# Editing a minibinder against a bacterial nucleotidyltransferase domain

The target is a bacterial nucleotidyltransferase domain-containing protein.

Target sequence: MFGLKEEDIEAIQQIFSKNEKIEEVILYGSRAKGNYKTSSDIDLTIVTDELTLQELQKIEGEIDDLLLPYQLDLSIFKQISNPDLIDHIKRVGVPFYRKDKISY

Starting binder: QRELRLSEADLDRVQAHIEVASERYGNFLPGITASNPKEYVRKNGVRELLRRLLTAIKEKGSKPAEKIYKYVIKKANQ

In silico complex, binder last:
């Protein structure tokens, strides 16, 4: 899925699940559009109200420790100021991770 | 014991690392092609792969070689 092994997707998702401030992570870029190359970045943006830079850096470090063959580009969605990038994410973004939303 | 071994699954992962990095950065491991990384390791052994990676790290500052070196060390020591 997205040109990634399922085990790699799950490992990244589990890292996100450790932080309760993360409501959703959106995949965008070539892997979301389906026109990726093997070496394409994994472009992810975090939907959150409260995540600090220190917490983002910790998440980045944990993903780096997975030693995946891919490059990861991780950002906080509400901090993106480039309107073309925001429009791209809204048009082509797909859910990569959502905080557990089991209806009860 | 100083013998370093990688499972077939770990060799597949090493091959993926080299292929992705070669596509992104070009030939960062002269003499090892993206099409034959597993064959290189089978023929020459894990210690020779590590030597080549260390050379790329020390002489060129190769970030992809550094990442692959870390991966091989982690897996060969398990």
């Amino acid at each position: 899925m997205f040109g990634l092994k399922e085990e790699d997707i799950e490992a990244i998702q589990q890292i996100f699940s450790k932080n309760e401030k993360i409501e959703e992570v959106i995949l965008y870029g070539s892997r979301a559009k389906g026109n990726y190359k093997t070496s394409s970045d994994i472009d992810l943006t975090i939907v959150t109200d409260e995540l600090t830079l220190q917490e983002l850096q910790k998440i980045e470090g944990e993903i780096d420790d997975l030693l995946l063959p891919y490059q990861l580009d991780l950002s906080i969605f509400k901090q993106i100021s480039n309107p073309d990038l925001i429009d791209h994410i809204k048009r082509v973004g797909v859910p990569f991770y959502r905080k557990d939303k089991i209806s009860y | 014991q100083r013998e370093l071994r990688l499972s077939e699954a770990d060799l597949d992962r090493v091959q993926a690392h080299i292929e992705v990095a070669s596509e992104r950065y070009g030939n960062f491991l002269p003499g090892i092609t993206a099409s034959n990384p597993k064959e290189y390791v089978r023929k020459n052994g894990v210690r020779e792969l590590l030597r080549r990676l260390l050379t790329a790290i020390k002489e060129k500052g190769s970030k992809p070689a550094e990442k692959i070196y870390k991966y091989v060390i982690k897996k060969a020591n398990q």

Every structure and binding effect here is a computed prediction, not a measurement.

## Helices 1 and 4 at the target's loops

We begin with H17Q+K67Y. H17, on binder helix 1, hydrogen-bonds to the backbone of target L67 and rests against L68 and P69. The binder's K67, on helix 4, lies along target L67 and L68 and bonds to the backbone of L68 and Y70. Compared with the starting binder, our initial working design, the pair produces much looser predicted binding. No reliable pose emerges, perhaps because both backbone-binding residues change at once.

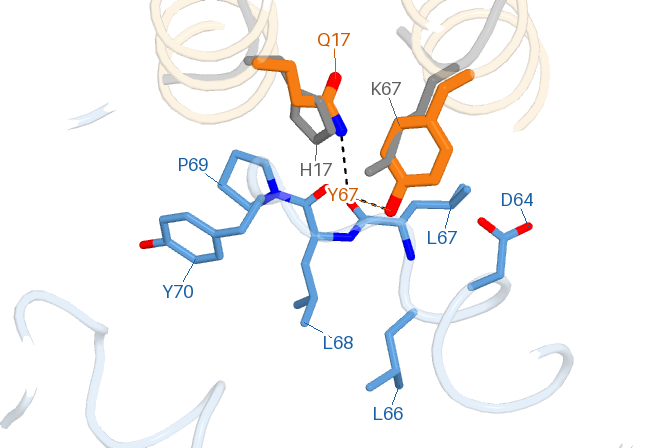
H17Q+K67Y near target L67, L68, P69 and Y70, with old side chains in gray, new ones in orange and target residues in blue. Only one of the repeated predictions is pictured each time, with dashes for its possible hydrogen bonds; the discussion ignores those that don't recur across predictions.

Next is V20R+R24K, on helix 1. V20 sits against target S39 and P69, while R24 bonds to the S39 backbone, forms a salt bridge with D41 and touches Q71. With these edits, the modelled complex seems far more loosely bound. Its pose is again uncertain; a long, charged arginine may fit poorly where valine sat.

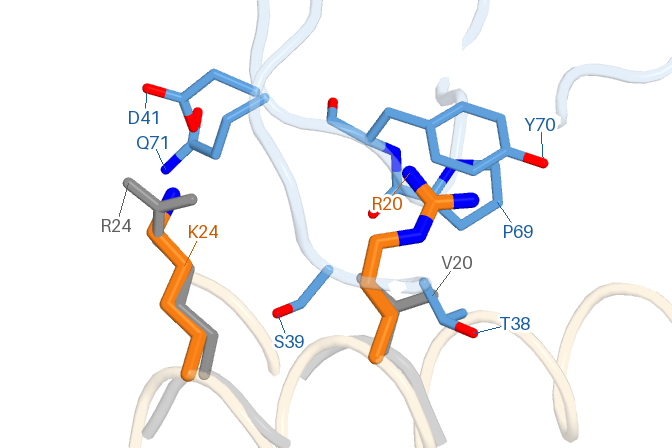
V20R+R24K laid onto the working design's pose, near target S39, D41, P69 and Q71.

Y25E replaces a helix 1 tyrosine that hydrogen-bonds to target Q71. Swap it in and the binder is predicted to bind much like the working design. The glutamate finds no lasting partner, so that bond looks dispensable. Y25 stays.

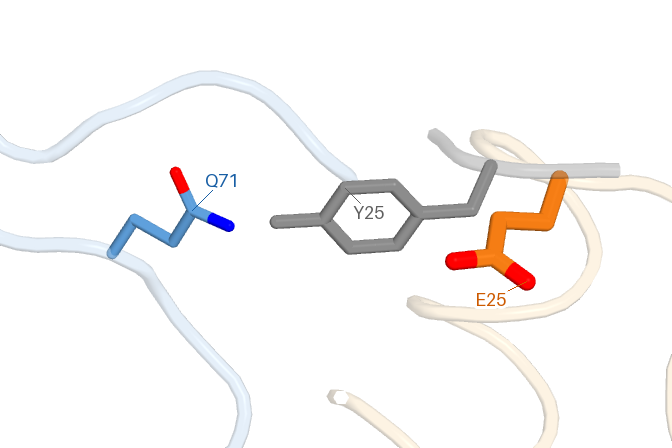
Y25E beside target Q71.

K70S+K74L changes two helix 4 lysines: K70 leans on target L67, and K74 only grazes D65 and L67. The mutant produces looser computed binding than the working design. S70 still meets target L67 and L74 brushes it, so the contacts offer little explanation.

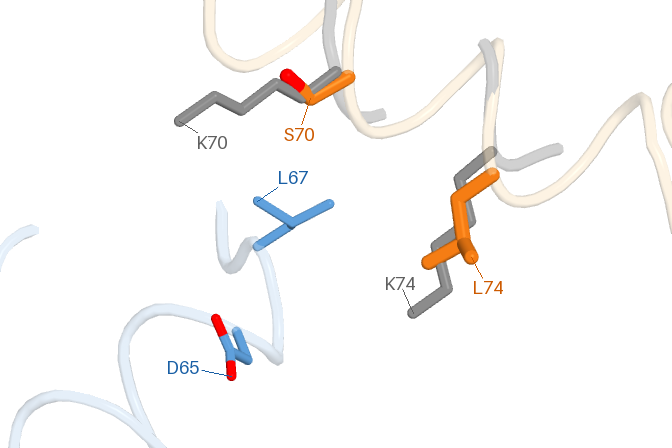
K70S+K74L near target D65 and L67.

V20H+R24N returns to the valine on target S39 and P69 and the arginine reaching S39, D41 and Q71. With this pair, the predicted complex seems more loosely bound. H20 bonds to the S39 backbone and extends to target Y70 and Q71, but N24 hardly reaches S39, and binder E23 and Y25 each lose a hydrogen bond. Gains at position 20 may not cover those losses.

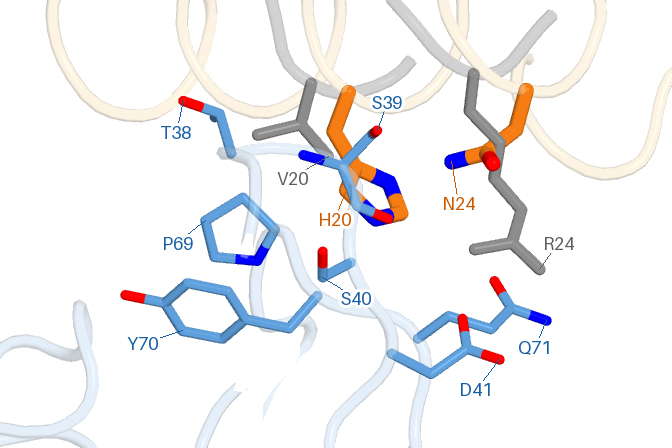
V20H+R24N near target S39, D41, P69, Y70 and Q71.

R24Q+K70A replaces the same arginine and the lysine resting on target L67. Make both swaps and the binder is expected to be weaker. A70 keeps its contact, while Q24 merely skims target S39 and binder Y25 lets go of Q71. Like asparagine, glutamine seems to engage this spot poorly, though K70A may contribute.

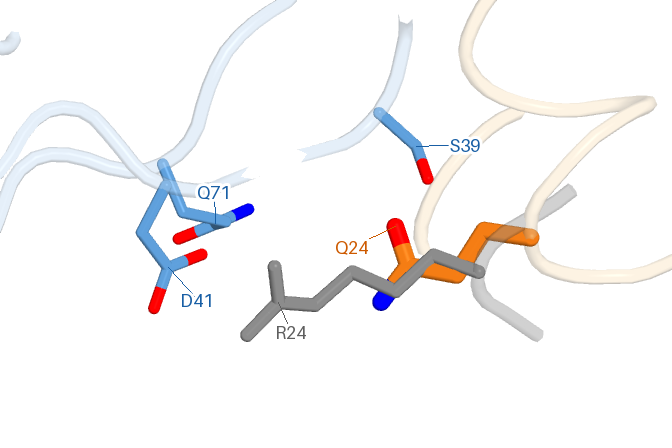
R24Q near target S39, D41 and Q71.

K67F+K70H alters both binder lysines lying on target L67, including the one that bonds to the loop's backbone. The pair produces much looser predicted binding, with no dependable pose. Both aromatic replacements at binder position 67 share this fate, suggesting a need for a flexible hydrogen-bond donor, although neither is tested alone.

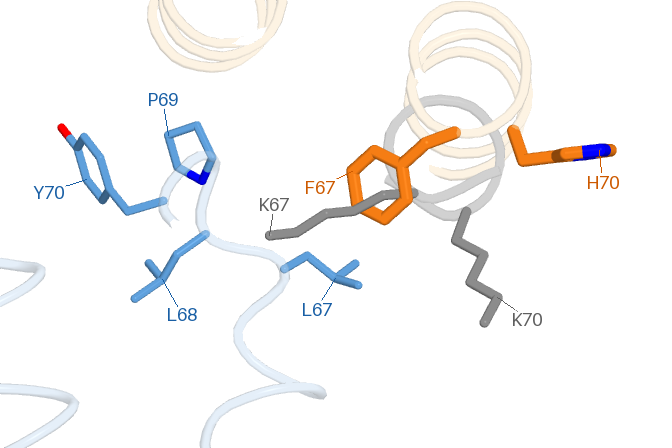
K67F+K70H near target L67, L68, P69 and Y70.

## Helix 1 around target P69 and S39

The binder is still unchanged when A16L enlarges a helix 1 alanine that scarcely reaches target P69. With A16L, the modelled complex seems more tightly bound. Leucine settles against the proline, probably burying more of its nonpolar ring, even as binder H17 loses touch with target L68. A16L joins the working design.

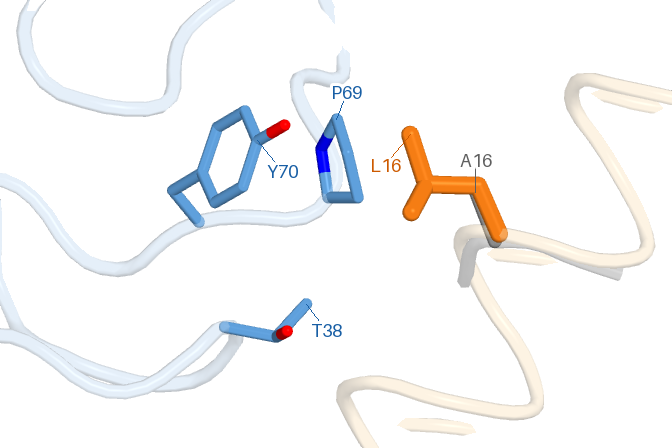
A16L near target T38, P69 and Y70.

L16M+V20T changes that leucine on target P69 and the valine that now touches T38, S39 and P69. Swap them in and the binder ends up weaker in the prediction. M16 reaches both P69 and Y70 on the target, but T20 loses P69. A polar hydroxyl may suit this patch less than valine's methyl, though the edits cannot be separated.

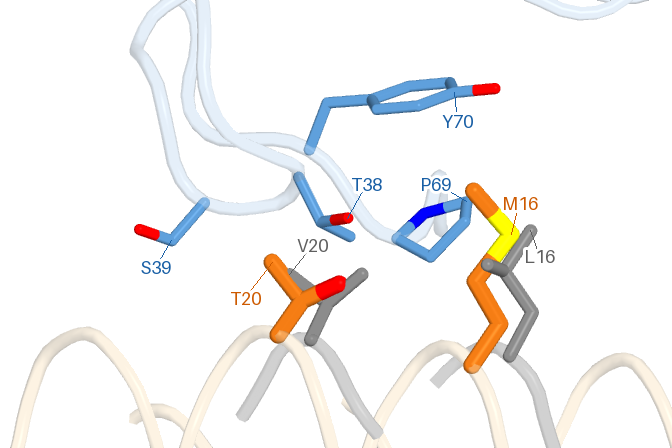
L16M+V20T near target T38, S39, P69 and Y70.

E23Q removes the charge from a helix 1 glutamate that bonds to both the backbone and side chain of target S39. It produces roughly equivalent predicted binding. Glutamine retains the backbone bond and the packing, so the charge and the other bond appear to matter little. E23 remains.

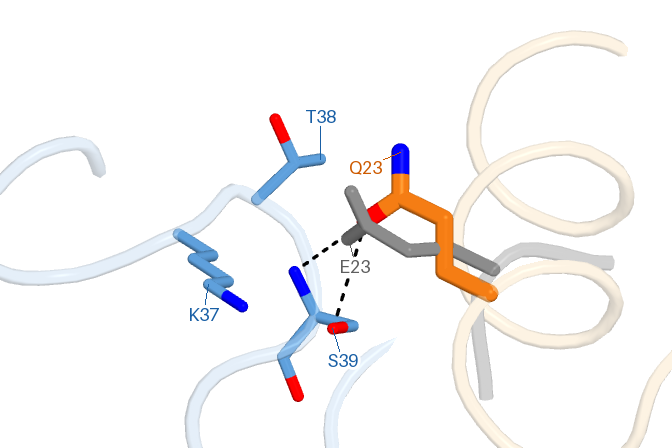
E23Q near target K37, T38 and S39.

## The faces toward target D8 and L67

R13I+H17F edits two helix 1 residues touching target P69. R13 also forms a salt bridge with target D8, and H17 bonds to the L67 backbone. With this pair, the computed complex seems far more loosely bound. I13 hardly meets P69, F17 lies against L68 and P69, and binder V20 slips off T38 and P69. Neither new side chain can hydrogen-bond, which likely costs more than nonpolar contact repays.

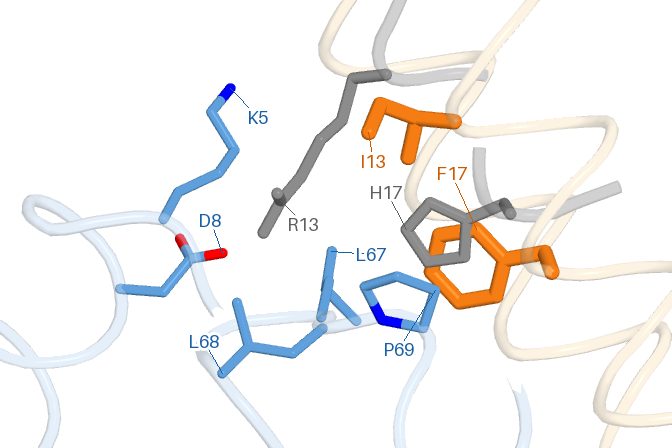
R13I+H17F near target D8, L67, L68 and P69.

V46L+K67R pairs a helix 3 valine that has no lasting target contact with the lysine bonded to the backbone of target L68 and Y70. Put both in and predicted binding ends up about level with the working design. L46 makes no steady contact either. R67 keeps the L68 bond and gains a salt bridge to target D64, possibly offsetting the lost Y70 bond. Neither edit is kept.

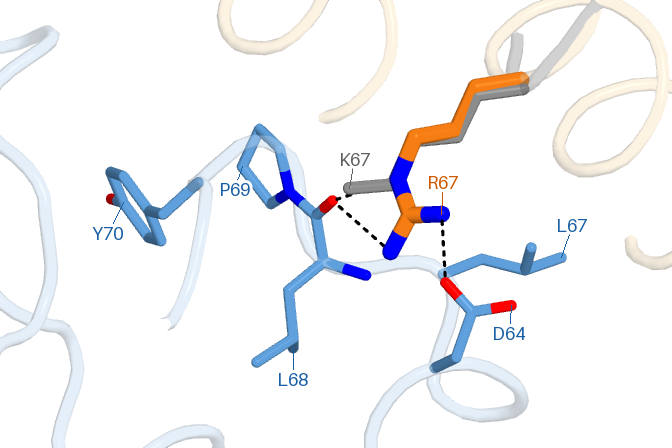
K67R near target D64, L67, L68 and Y70.

K67R+Y71I repeats that lysine swap and replaces a helix 4 tyrosine resting on target L67. The mutant produces looser modelled binding. R67 behaves as before, and I71 still touches the leucine. Since the previous mutant tolerates K67R, Y71I is the likelier cause; a broad ring may cover target L67 better.

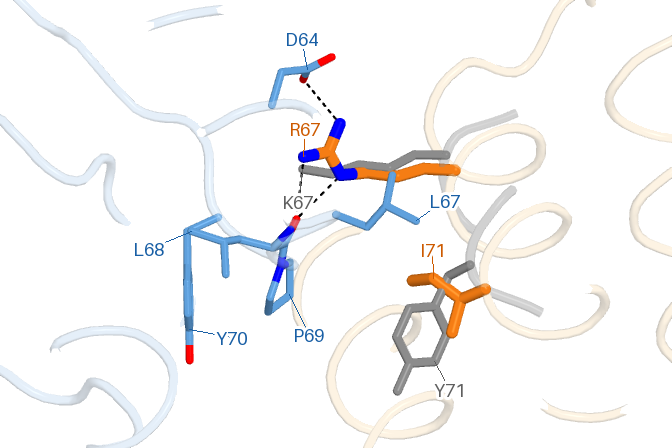
K67R+Y71I near target D64, L67, L68 and Y70.

R13Y+H17L revisits the binder residues that hold target D8 and the L67 backbone. With these edits, the predicted complex seems much more loosely bound. Both replacements touch target P69, but the salt bridge and backbone bond disappear, as does binder K67's bond to target Y70. Contact with the proline apparently cannot replace those polar links.

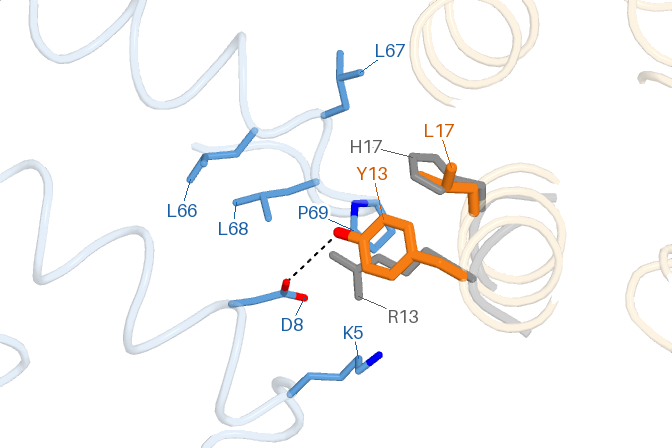
R13Y+H17L near target D8, L67, L68 and P69.

R13A+K70E changes the arginine on target D8 and P69 and the lysine on target L67. Swap these in and the binder is expected to be far weaker. A13 loses steady contact, while E70 still meets L67. H17 is intact this time, strengthening the case for R13, though adding negative charge near an acidic stretch of the target could also hurt.

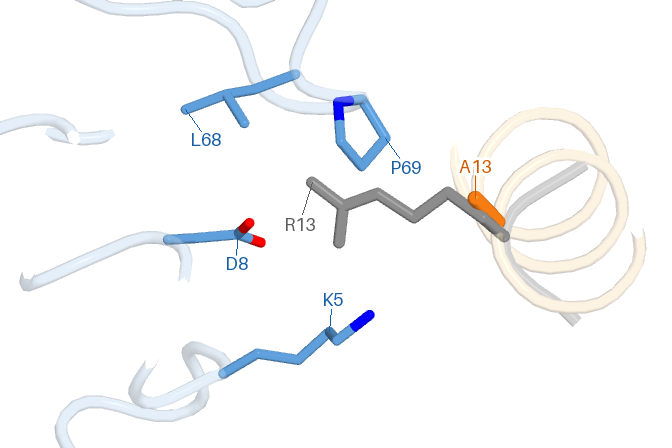
R13A near target K5, D8, L68 and P69.

## The target's T38–S39 loop and the binder's periphery

V20I+R24H replaces the valine on target T38, S39 and P69 and the arginine contacting S39, D41 and Q71. Against the working design, it produces tighter predicted binding. I20 keeps valine's contacts and adds target Y70. H24 preserves the S39 backbone bond and the Q71 contact, which N24 and Q24 both lacked. The D41 salt bridge and binder E23's hydrogen bonds go, so fuller packing may be the source of the gain. Both edits join A16L.

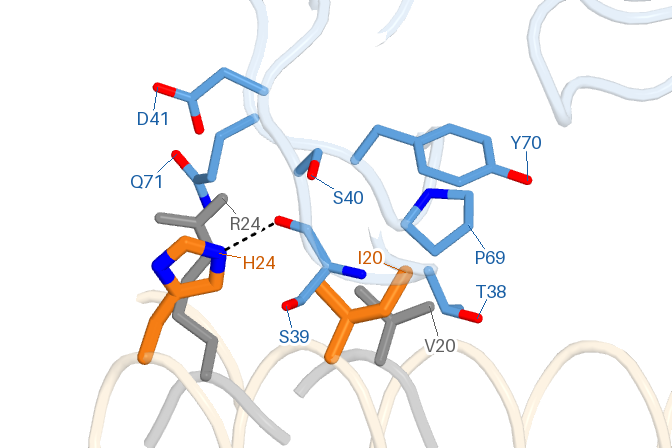
V20I+R24H near target T38, S39, D41, P69, Y70 and Q71.

S35E changes a binder loop serine with no persistent target contact. With it, the modelled complex seems about as tightly bound. The glutamate also finds no partner, which probably explains the indifference. S35 stays.

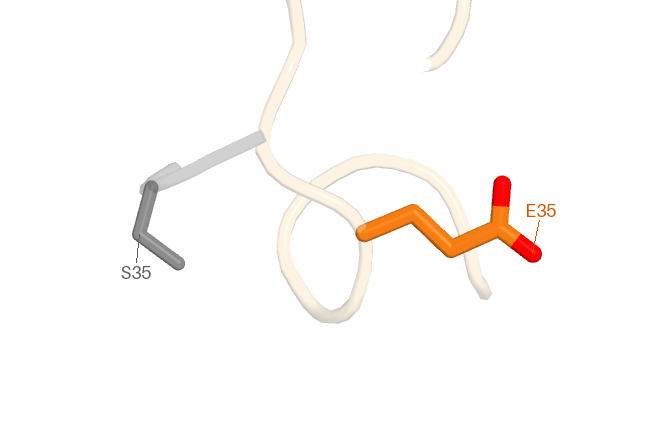
S35E, with the old binder laid onto the new pose and no target residue close enough to draw.

I20D replaces the isoleucine nestled among target T38, S39, P69 and Y70. Swap it in and the binder ends up much weaker in the prediction. Aspartate loses T38 and S39, and new hydrogen bonds from binder D20 to target Q71 and binder H24 to target D41 do not compensate. Partly burying a charge in place of nonpolar bulk is the likely penalty.

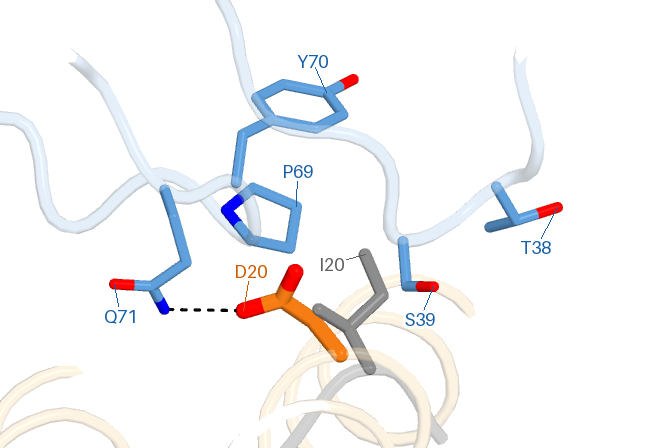
I20D near target T38, S39, P69, Y70 and Q71.

P37V+K74L combines a helix 2 proline lacking steady target contact with the lysine that grazes target L67. The pair produces tighter computed binding than the working design. V37 makes no lasting contact and L74 only brushes the leucine, while binder H24 gains packing on target S39. These contacts hardly explain the gain, and K74L also appears in an earlier mutant predicted to be weaker, so credit remains unassigned. Both edits are kept.

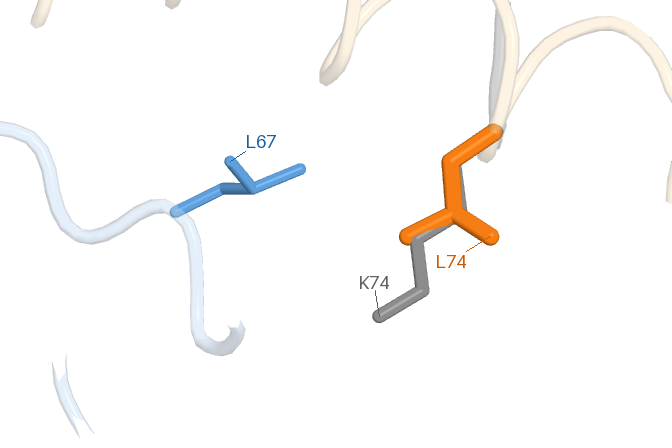
K74L beside target L67.

## What this target wants

The best design carries A16L+V20I+R24H+P37V+K74L. It is predicted to bind far more tightly than the starting binder, with a confidently modelled interface.

Final binder: QRELRLSEADLDRVQLHIEIASEHYGNFLPGITASNVKEYVRKNGVRELLRRLLTAIKEKGSKPAEKIYKYVILKANQ

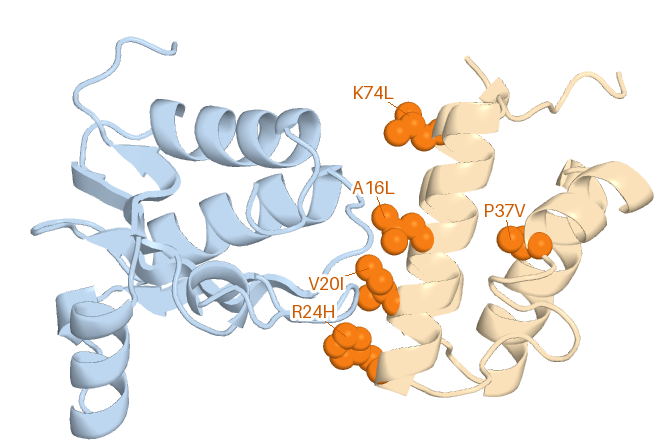
The final complex, with the target in pale blue, the binder in pale orange and side chains that differ from the start as orange spheres.

The predictions favor nonpolar bulk around target P69: leucine at binder position 16, and isoleucine at 20, where it also meets T38, S39 and Y70. At position 24, they favor a residue that reaches target S39 and Q71; histidine serves without a salt bridge to D41.

They also favor keeping the binder's polar anchors, although the evidence comes from paired edits: R13 for target D8, H17 for the L67 backbone, and lysine or arginine at 67 for the L68 backbone. Binder Y71 and, less certainly, K70 are worth retaining over target L67. Binder positions 23, 25, 35 and 46 tolerate the replacements tried.

The changes to avoid, on these predictions, are charged or polar residues at binder position 20, aromatics at 67, and trading the polar bonds at 13 and 17 for hydrophobic contact.